Designing an antibody Fv against a Gordonia Xre family protein

The target is a putative Xre family DNA binding protein from Gordonia, possibly a single domain of it.

Target sequence: MIDYDTREAAFRAEMTADERAESDARTKNIELQGHLAQVTYDARTRAGLTLADLAERIGEPVDFVEDIEDSGVTPTIELLDRIARACGERLTFTFTAA

Starting Fv, with VH and VL each numbered sequentially: VH: EVKLEESGGGLVQPGGSMKLSCVASGFSSRRYLMNWVRQSPEKGLEWVAEIGFFAPDVVTYYAESVKGRFTISSDKSKRSVYLQMNNLRAEDTGIYFCSLSTKDSDYWGQGTLVTVSS VL: QAVVTQESALTTSPGETVTLTCRSSTGAGGEFSSFNWVQEKPDHLFTGLIGGTTNRLPGVPARFSGSLIGDKAALTITGAQTDDEAIYFCALTLATSTVFGGGTKLTVL

Structure prediction before any mutation:
Amino acid sequence: MIDYDTREAAFRAEMTADERAESDARTKNIELQGHLAQVTYDARTRAGLTLADLAERIGEPVDFVEDIEDSGVTPTIELLDRIARACGERLTFTFTAA
Amino acid sequence: EVKLEESGGGLVQPGGSMKLSCVASGFSSRRYLMNWVRQSPEKGLEWVAEIGFFAPDVVTYYAESVKGRFTISSDKSKRSVYLQMNNLRAEDTGIYFCSLSTKDSDYWGQGTLVTVSS
Amino acid sequence: QAVVTQESALTTSPGETVTLTCRSSTGAGGEFSSFNWVQEKPDHLFTGLIGGTTNRLPGVPARFSGSLIGDKAALTITGAQTDDEAIYFCALTLATSTVFGGGTKLTVL
């Protein structure tokens, strides 16, 4: 196997202090962004929609929907609700013990 | 469950080109490595190429033996990684595996055979 | 280029402790390097065991452990089982490349 942590550490070491600070700011939300990206992708594909179809239904540019599914942005709760409805689904969520 | 499927292997003449595909399904991480590793009787396991996803950055690496001839790429909308192989040589013959590695997991496909022979 | 060397074959018995070794021609030192272990069973069934030299992946049996002993990486199987019969590859992950060893064929009799 190829070790992810070793490669990531080497890549990070090539960064300047400013680049590391920017990366750390992005990484702060990366797990949440990844989860929301997956939820969006799954809902869209279950509904049989293209990126363009979803974008049209929620009133956003195709590039913006693409950014959501690529973990480039954190959608608001309101936007997630629009995505769910566009896919014929309902937004729900719960907090669970860590 | 995570599943990797390689495709695109076959018989090709020296100097020819071929494109391999690896499709990942059941996978939800946004921070991972995808690798091509080949196996042959002469050389055993040999690392070929890597694409690393370190959101938002994407980086690629190549073994010296393939640099300039092979190109690794991805299509995020298809959850796919590709290996474009140009100017193929007999020593490129082998079974090509894709692998997916995260911080805490490691997945391998079934392999696709590439034979470079005149 | 680094060359990674492993024993070609080892034999053990059920219940025994066996250690497989892995050495790099450039040594164990070096910023951003790790030794990793993968198991191959027929037909080309690869399973990752150890990452980051010592970190057992989730789901890997506790009898497998990775360590660094001097300039060698080691995979230790404490209480070998008959289904541990396989080929074990060591991989040296470097900053921008990866080098595999030749693999160790482990026989459990």

All structures and binding effects here are computed, not measured, and may be mistaken.

The first trial combines VH F54D and T102I with VL T93H and L94Y, and is predicted to impair binding. The edits span CDR-H2, CDR-H3 and CDR-L3, but neither design can be placed reliably on the target, so there are no contacts to explain the result. The starting Fv remains the template, the best design so far and the one to which new edits are made.

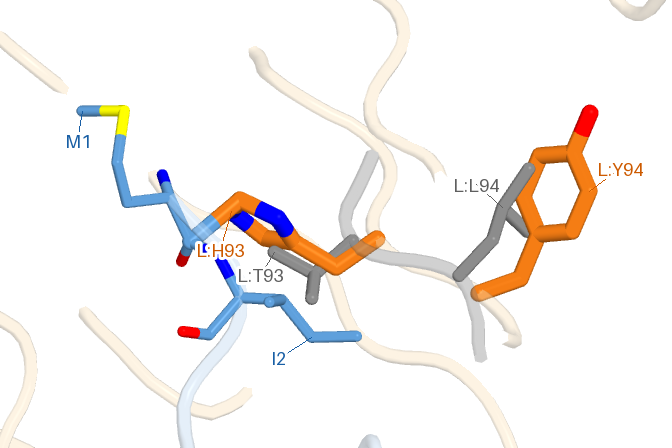
VL T93H and L94Y near target Met1 and Ile2, with the old binder laid onto the new pose, old side chains in gray, new ones in orange and target residues in blue. Only one of the repeated predictions is pictured each time, with dashes for its possible hydrogen bonds; the text follows the consensus of the predictions, so the two can differ.

Trial 2 makes VH N35M, D57I and V59L with VL G51V, and predicted binding is about unchanged. These greasier side chains leave the Fv still without a dependable binding mode, and they are not kept.

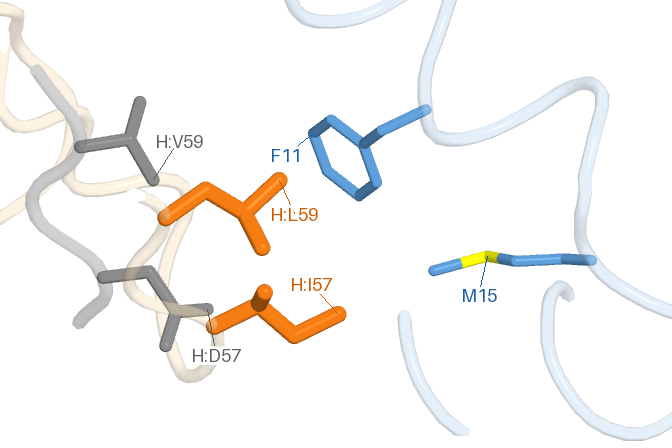
VH D57I and V59L with target Phe11 and Met15.

In trial 3, VH E50Q, F54S and D57Y with VL G52Q are inferior by the score. Two acids and a phenylalanine leave CDR-H2, but with the placement still uncertain, no structural reason can be given.

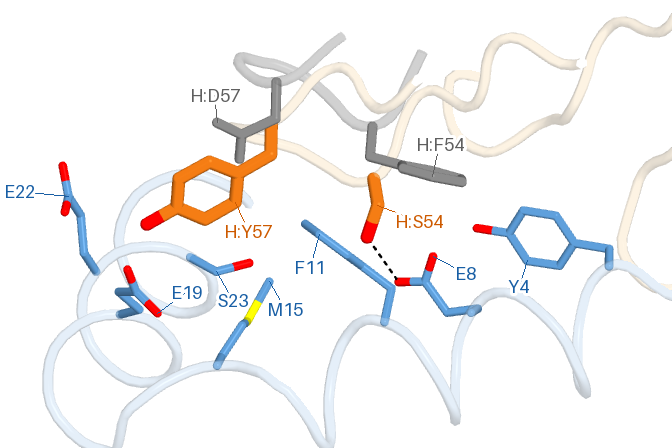
VH D57Y and F54S with target Tyr4, Glu8, Phe11, Met15, Glu19, Glu22 and Ser23.

Trial 4 pairs VH R30G with A55F, and the modelled interface improves greatly. The Fv now takes up a well-defined position. VH Gly30, in CDR-H1, lies lightly against target Ile30, Gly34 and Ser71, while VH Phe55, in CDR-H2, rests on target Arg26, Asp70 and Gly72. Removing a long arginine may let one loop approach while the new ring gives the other a broad surface to lean on, though the two effects cannot be separated. This becomes the template.

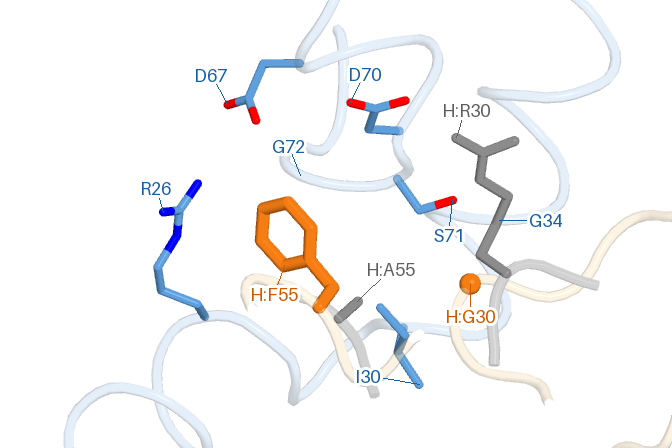
VH R30G and A55F with target Arg26, Ile30, Gly34, Asp70, Ser71 and Gly72.

With VH R31E and N35Q, trial 5 is less likely to bind, by the model. VH Arg31 forms a salt bridge to target Glu8 and a hydrogen bond to Ser23. Glutamate gives up both and puts a negative charge beside Glu8, although it finds a new partner in target Arg12. VH Gln35 also loses the asparagine's contact with target Ile2, so either edit could be responsible.

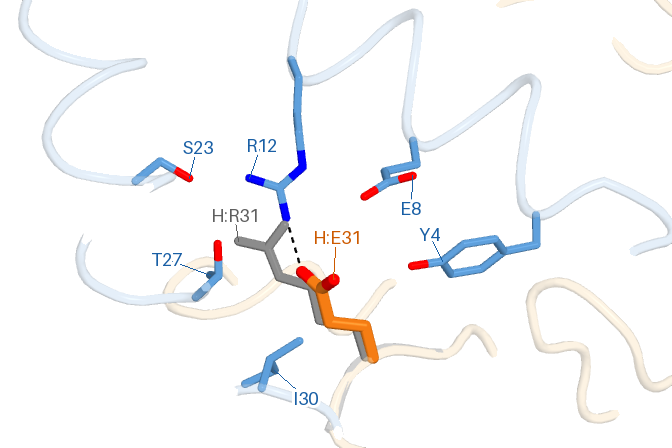
VH R31E with target Tyr4, Glu8, Arg12, Ser23, Thr27 and Ile30.

Trial 6, VH G30Y alone, is predicted to be damaging. The ring makes fuller contact with target Ile30 and Gly34 than glycine does, but VH Phe55 leaves target Arg26, and framework residues VH Ser77 and Arg79 lose their hydrogen bonds to target Arg44 and Glu69. The added bulk seems to unseat the surrounding interface.

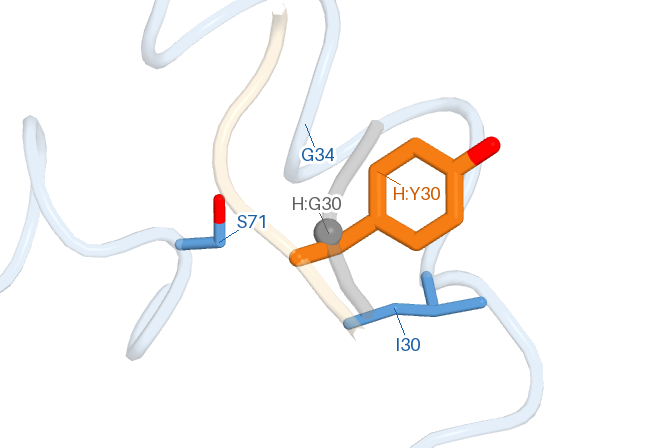
VH G30Y with target Ile30, Gly34 and Ser71.

VH F27D, in trial 7, is predicted to improve binding. The CDR-H1 phenylalanine only grazes target Gln38, whereas aspartate sits against target His35 and hydrogen bonds to it. A short carboxylate probably suits this polar patch better than a little-used aromatic ring. The edit joins the template.

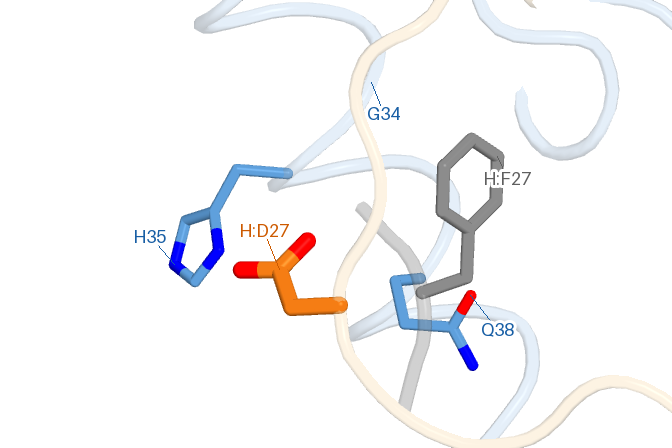
VH F27D with target Gly34, His35 and Gln38.

In trial 8, VH Y32F and VL L57S make the modelled interface deteriorate. Either ring at VH 32 just brushes target Tyr4. The clearer change is in CDR-L2, where serine loses the leucine's hydrophobic contact with target Met1. VH Arg31 also drops its bond to target Ser23, and VH Phe55 its contact with Asp70, so the cost may be spread out.

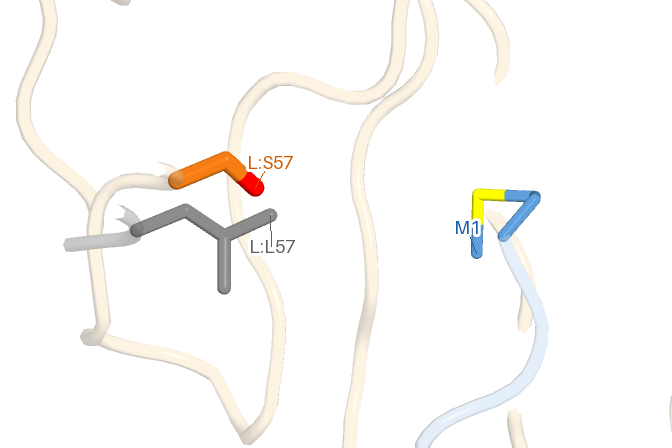
VL L57S with target Met1.

Trial 9 brings VL S33V, A91P, T96R and S97K, and is inferior by the score. VL Arg96 gains a salt bridge to target Glu14, VL 97 keeps its backbone bond to target Arg7, and VL 33 and 91 remain marginal. VH Asp27 fits less closely against target His35, but the contacts do not really account for the decline.

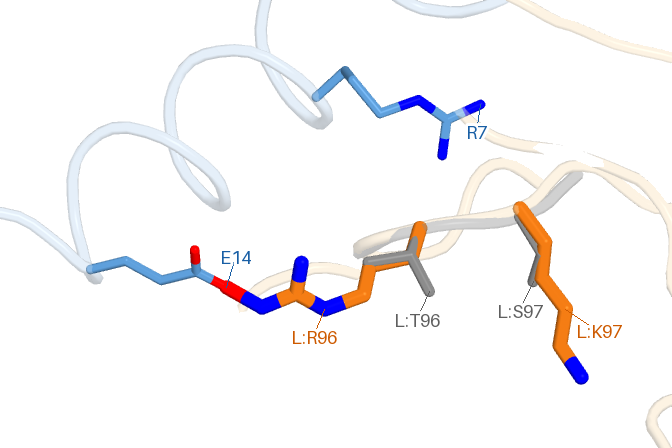
VL T96R and S97K with target Arg7 and Glu14.

Trial 10 combines VH D27E, G30Q and F55I with VL S97F, and is much less likely to bind, by the model. The longer acid at VH 27 loses target His35. VH Gln30 engages target Glu31, and VH Ile55 trades the ring's site on target Arg26, Asp70 and Gly72 for Arg12 and Ile30. VH Arg31 is displaced too, ending near the like charge of target Arg12, while VL 97 keeps its backbone bond. The VH loops appear to have shifted as a whole, and no single edit can be blamed.

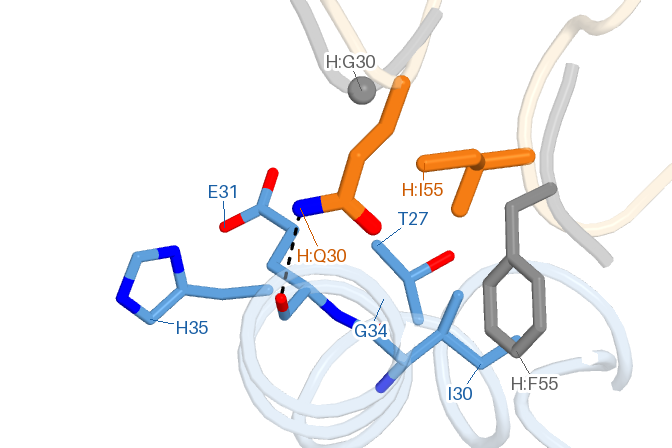
VH F55I and G30Q with target Thr27, Ile30, Glu31, Gly34 and His35, the old binder laid onto the new pose.

Trial 11, VH S29H, is predicted to be tolerated, with no real gain. Serine only skims target Gly34, and histidine adds a hydrogen bond to target Glu31. That may be offset by VH Lys76 losing its salt bridge to target Asp70 and VH Asp27 loosening against His35. The template keeps serine.

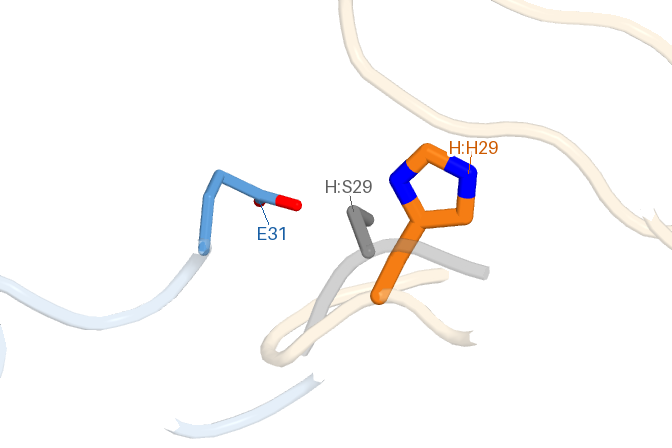
VH S29H with target Glu31.

In trial 12, VH L33F, F54Y and D57M with VL L94A are predicted to be strongly advantageous. VH Phe33 keeps the leucine's contacts with target Tyr4 and Arg7 and extends to Ile2. VH Tyr54 stays on target Glu8 and Phe11, leaves Tyr4 and Arg7, and hydrogen bonds to Glu8 and Arg12, a natural job for a ring with a hydroxyl. VH Met57 offers target Phe11 a nonpolar partner in place of an acid and also reaches Glu19. VL Ala94 preserves a backbone bond to target Arg7. The credit cannot be divided, and all four edits enter the template.

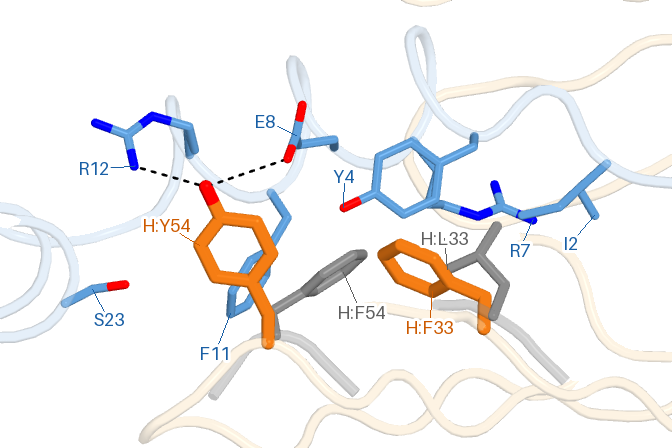
VH F54Y and L33F with target Ile2, Tyr4, Arg7, Glu8, Phe11, Arg12 and Ser23.

VL T98D, in trial 13, leaves predicted binding about level. This CDR-L3 position still contacts target Ile2, but the threonine's hydrogen bond to target Arg7 goes, and the acid forms no salt bridge in its place. Several other Fv residues hold Arg7, which may explain the tolerance. The edit is not kept.

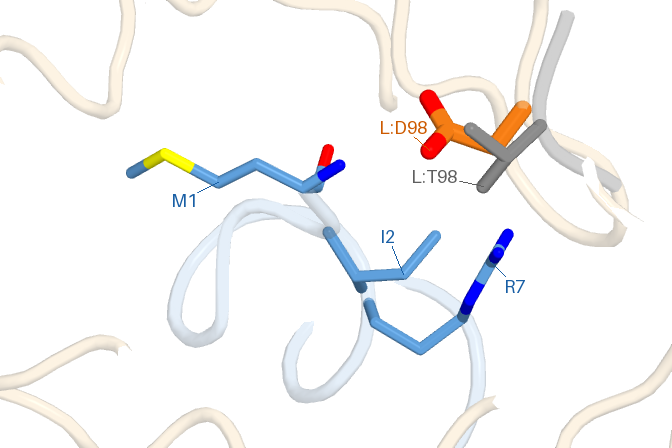
VL T98D with target Met1, Ile2 and Arg7.

Trial 14 makes VH D27Y, G30H, V59M and S99M, and the modelled interface deteriorates sharply. VH Tyr27 forfeits the hydrogen bond to target His35. VH His30 gains contacts with target Thr27, Ile30 and Ser71, VH Met59 stays on Phe11, and VH Met99 reaches Ile2. Meanwhile VH Phe33 loses target Ile2 and VH Phe55 loses Asp67. Earlier single edits make positions 27 and 30 the likeliest culprits.

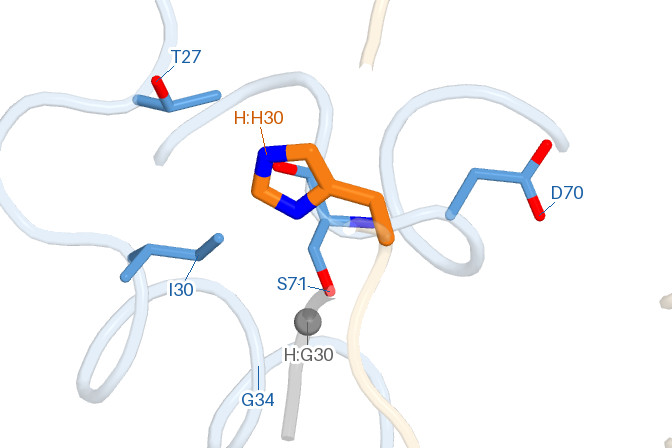
VH G30H with target Thr27, Ile30, Gly34, Asp70 and Ser71.

Trial 15, VH G30N alone, is predicted to impair binding severely. Asparagine settles against target Ile30, but VH Asp27 comes away from target His35 and Gln38, and VH Phe55 from Asp67. Since this modest side chain and the larger tyrosine both do harm, size alone is a poor guide. The loop may need glycine's close approach or its backbone freedom.

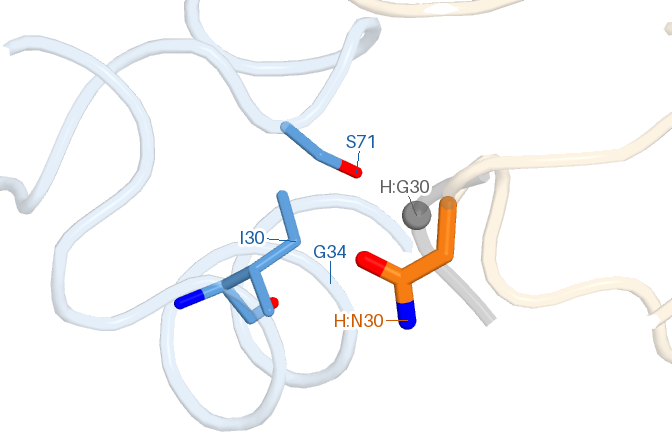
VH G30N with target Ile30, Gly34 and Ser71.

With VH Y32E and Y54G, trial 16 is far inferior by the score. The Fv no longer has a reliable placement. VH Tyr32 has only a glancing contact with target Tyr4, whereas VH Tyr54 ties together target Glu8, Phe11 and Arg12. Removing that ring is the more obvious explanation, although the new charge at VH 32 may contribute.

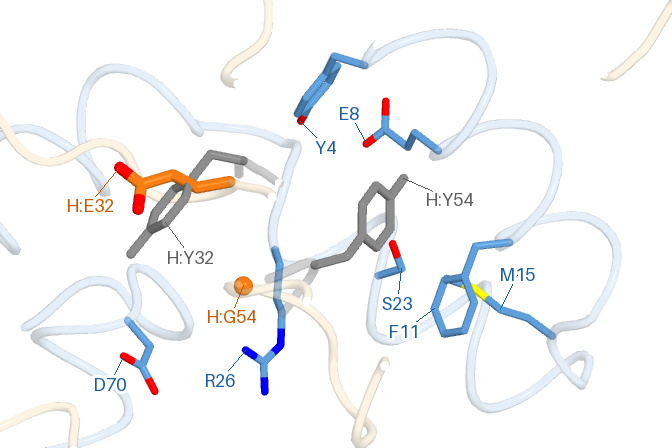
VH Y54G and Y32E with target Tyr4, Glu8, Phe11, Met15, Ser23, Arg26 and Asp70.

Trial 17 combines VH R31K, F33L, F53R and F55G, and is predicted to be highly damaging. Again the binding mode becomes uncertain. In the template, VH Arg31 hydrogen bonds to target Ser23 and Thr27, and VH Phe55 spans target Arg26, Thr27, Asp67, Asp70 and Gly72, while VH Phe53 has no lasting contact. Leucine at VH 33 has already supported a defined complex, so suspicion falls more on the other edits, especially the loss of the Phe55 ring.

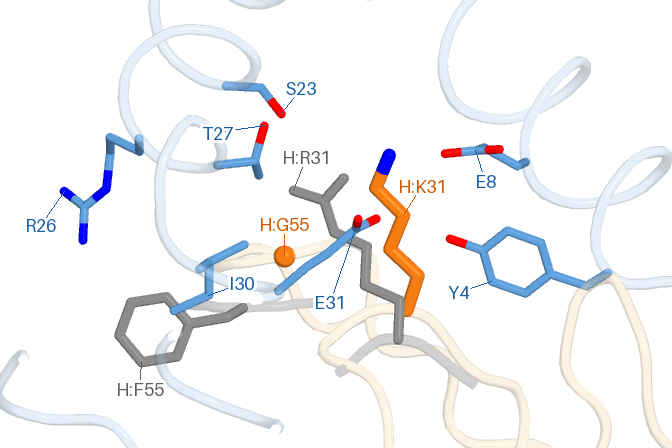
VH R31K and F55G with target Tyr4, Glu8, Ser23, Arg26, Thr27, Ile30 and Glu31.

In trial 18, VH F55T and VL F32L make the Fv less likely to bind, by the model. VH Thr55 retains target Ser23 and Thr27 and hydrogen bonds to the Asp70 backbone, but no longer covers Arg26, Asp67 or Gly72. In CDR-L1, VL Leu32 keeps target Ala9 and Ala10 but falls short of Ala13. Both edits shrink an aromatic contact surface, and either may carry the cost.

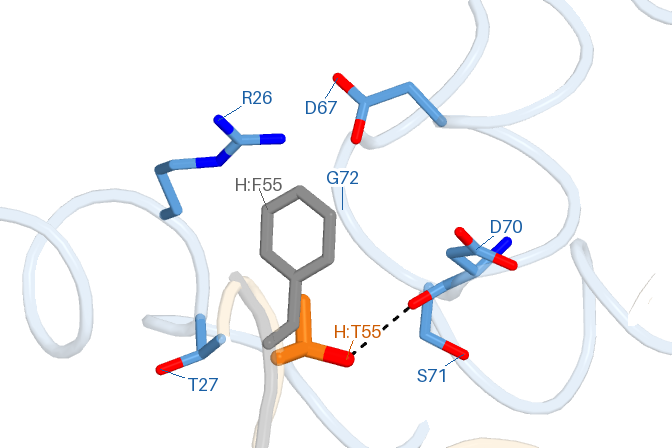
VH F55T with target Arg26, Thr27, Asp67, Asp70, Ser71 and Gly72.

The best design overall is that of trial 12, carrying VH F27D, R30G, L33F, F54Y, A55F and D57M with VL L94A. It is far superior to the start by the score, and its interface is modelled with confidence.

Final sequence: VH: EVKLEESGGGLVQPGGSMKLSCVASGDSSGRYFMNWVRQSPEKGLEWVAEIGFYFPMVVTYYAESVKGRFTISSDKSKRSVYLQMNNLRAEDTGIYFCSLSTKDSDYWGQGTLVTVSS VL: QAVVTQESALTTSPGETVTLTCRSSTGAGGEFSSFNWVQEKPDHLFTGLIGGTTNRLPGVPARFSGSLIGDKAALTITGAQTDDEAIYFCALTAATSTVFGGGTKLTVL

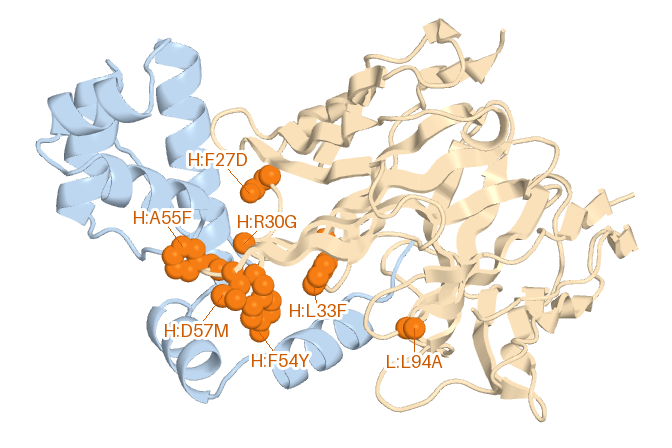
The whole final complex, with the target in pale blue, the binder in pale orange and side chains that differ from the start as orange spheres.

The predictions favor a binder that holds the target's N-terminal stretch between VH and VL and lays CDR-H1 and CDR-H2 across the neighboring helices. The best-supported choices, each tested alone, are glycine at VH 30 and aspartate at VH 27, facing target His35. Evidence from combined edits favors aromatic rings at VH 33 against target Ile2, Tyr4 and Arg7, at VH 55 over target Arg26 and Asp70, and at VH 54, where tyrosine also bonds to target Glu8 and Arg12. It likewise favors arginine at VH 31 and a nonpolar side chain at VH 57 beside target Phe11.

Around these, the model has VH Glu50 and the CDR-L3 backbone securing target Arg7, VH Trp108 and VL Phe100 enclosing target Met1, and framework residues VH Lys76, Ser77 and Arg79 adding polar bonds, though none of these is tested in isolation. VH 29 and VL 98 appear to allow some variation. The predictions argue against adding a side chain at VH 30, reversing the charge at VH 31, trimming the rings at VH 54 and 55, or accepting a new local contact that displaces established ones nearby.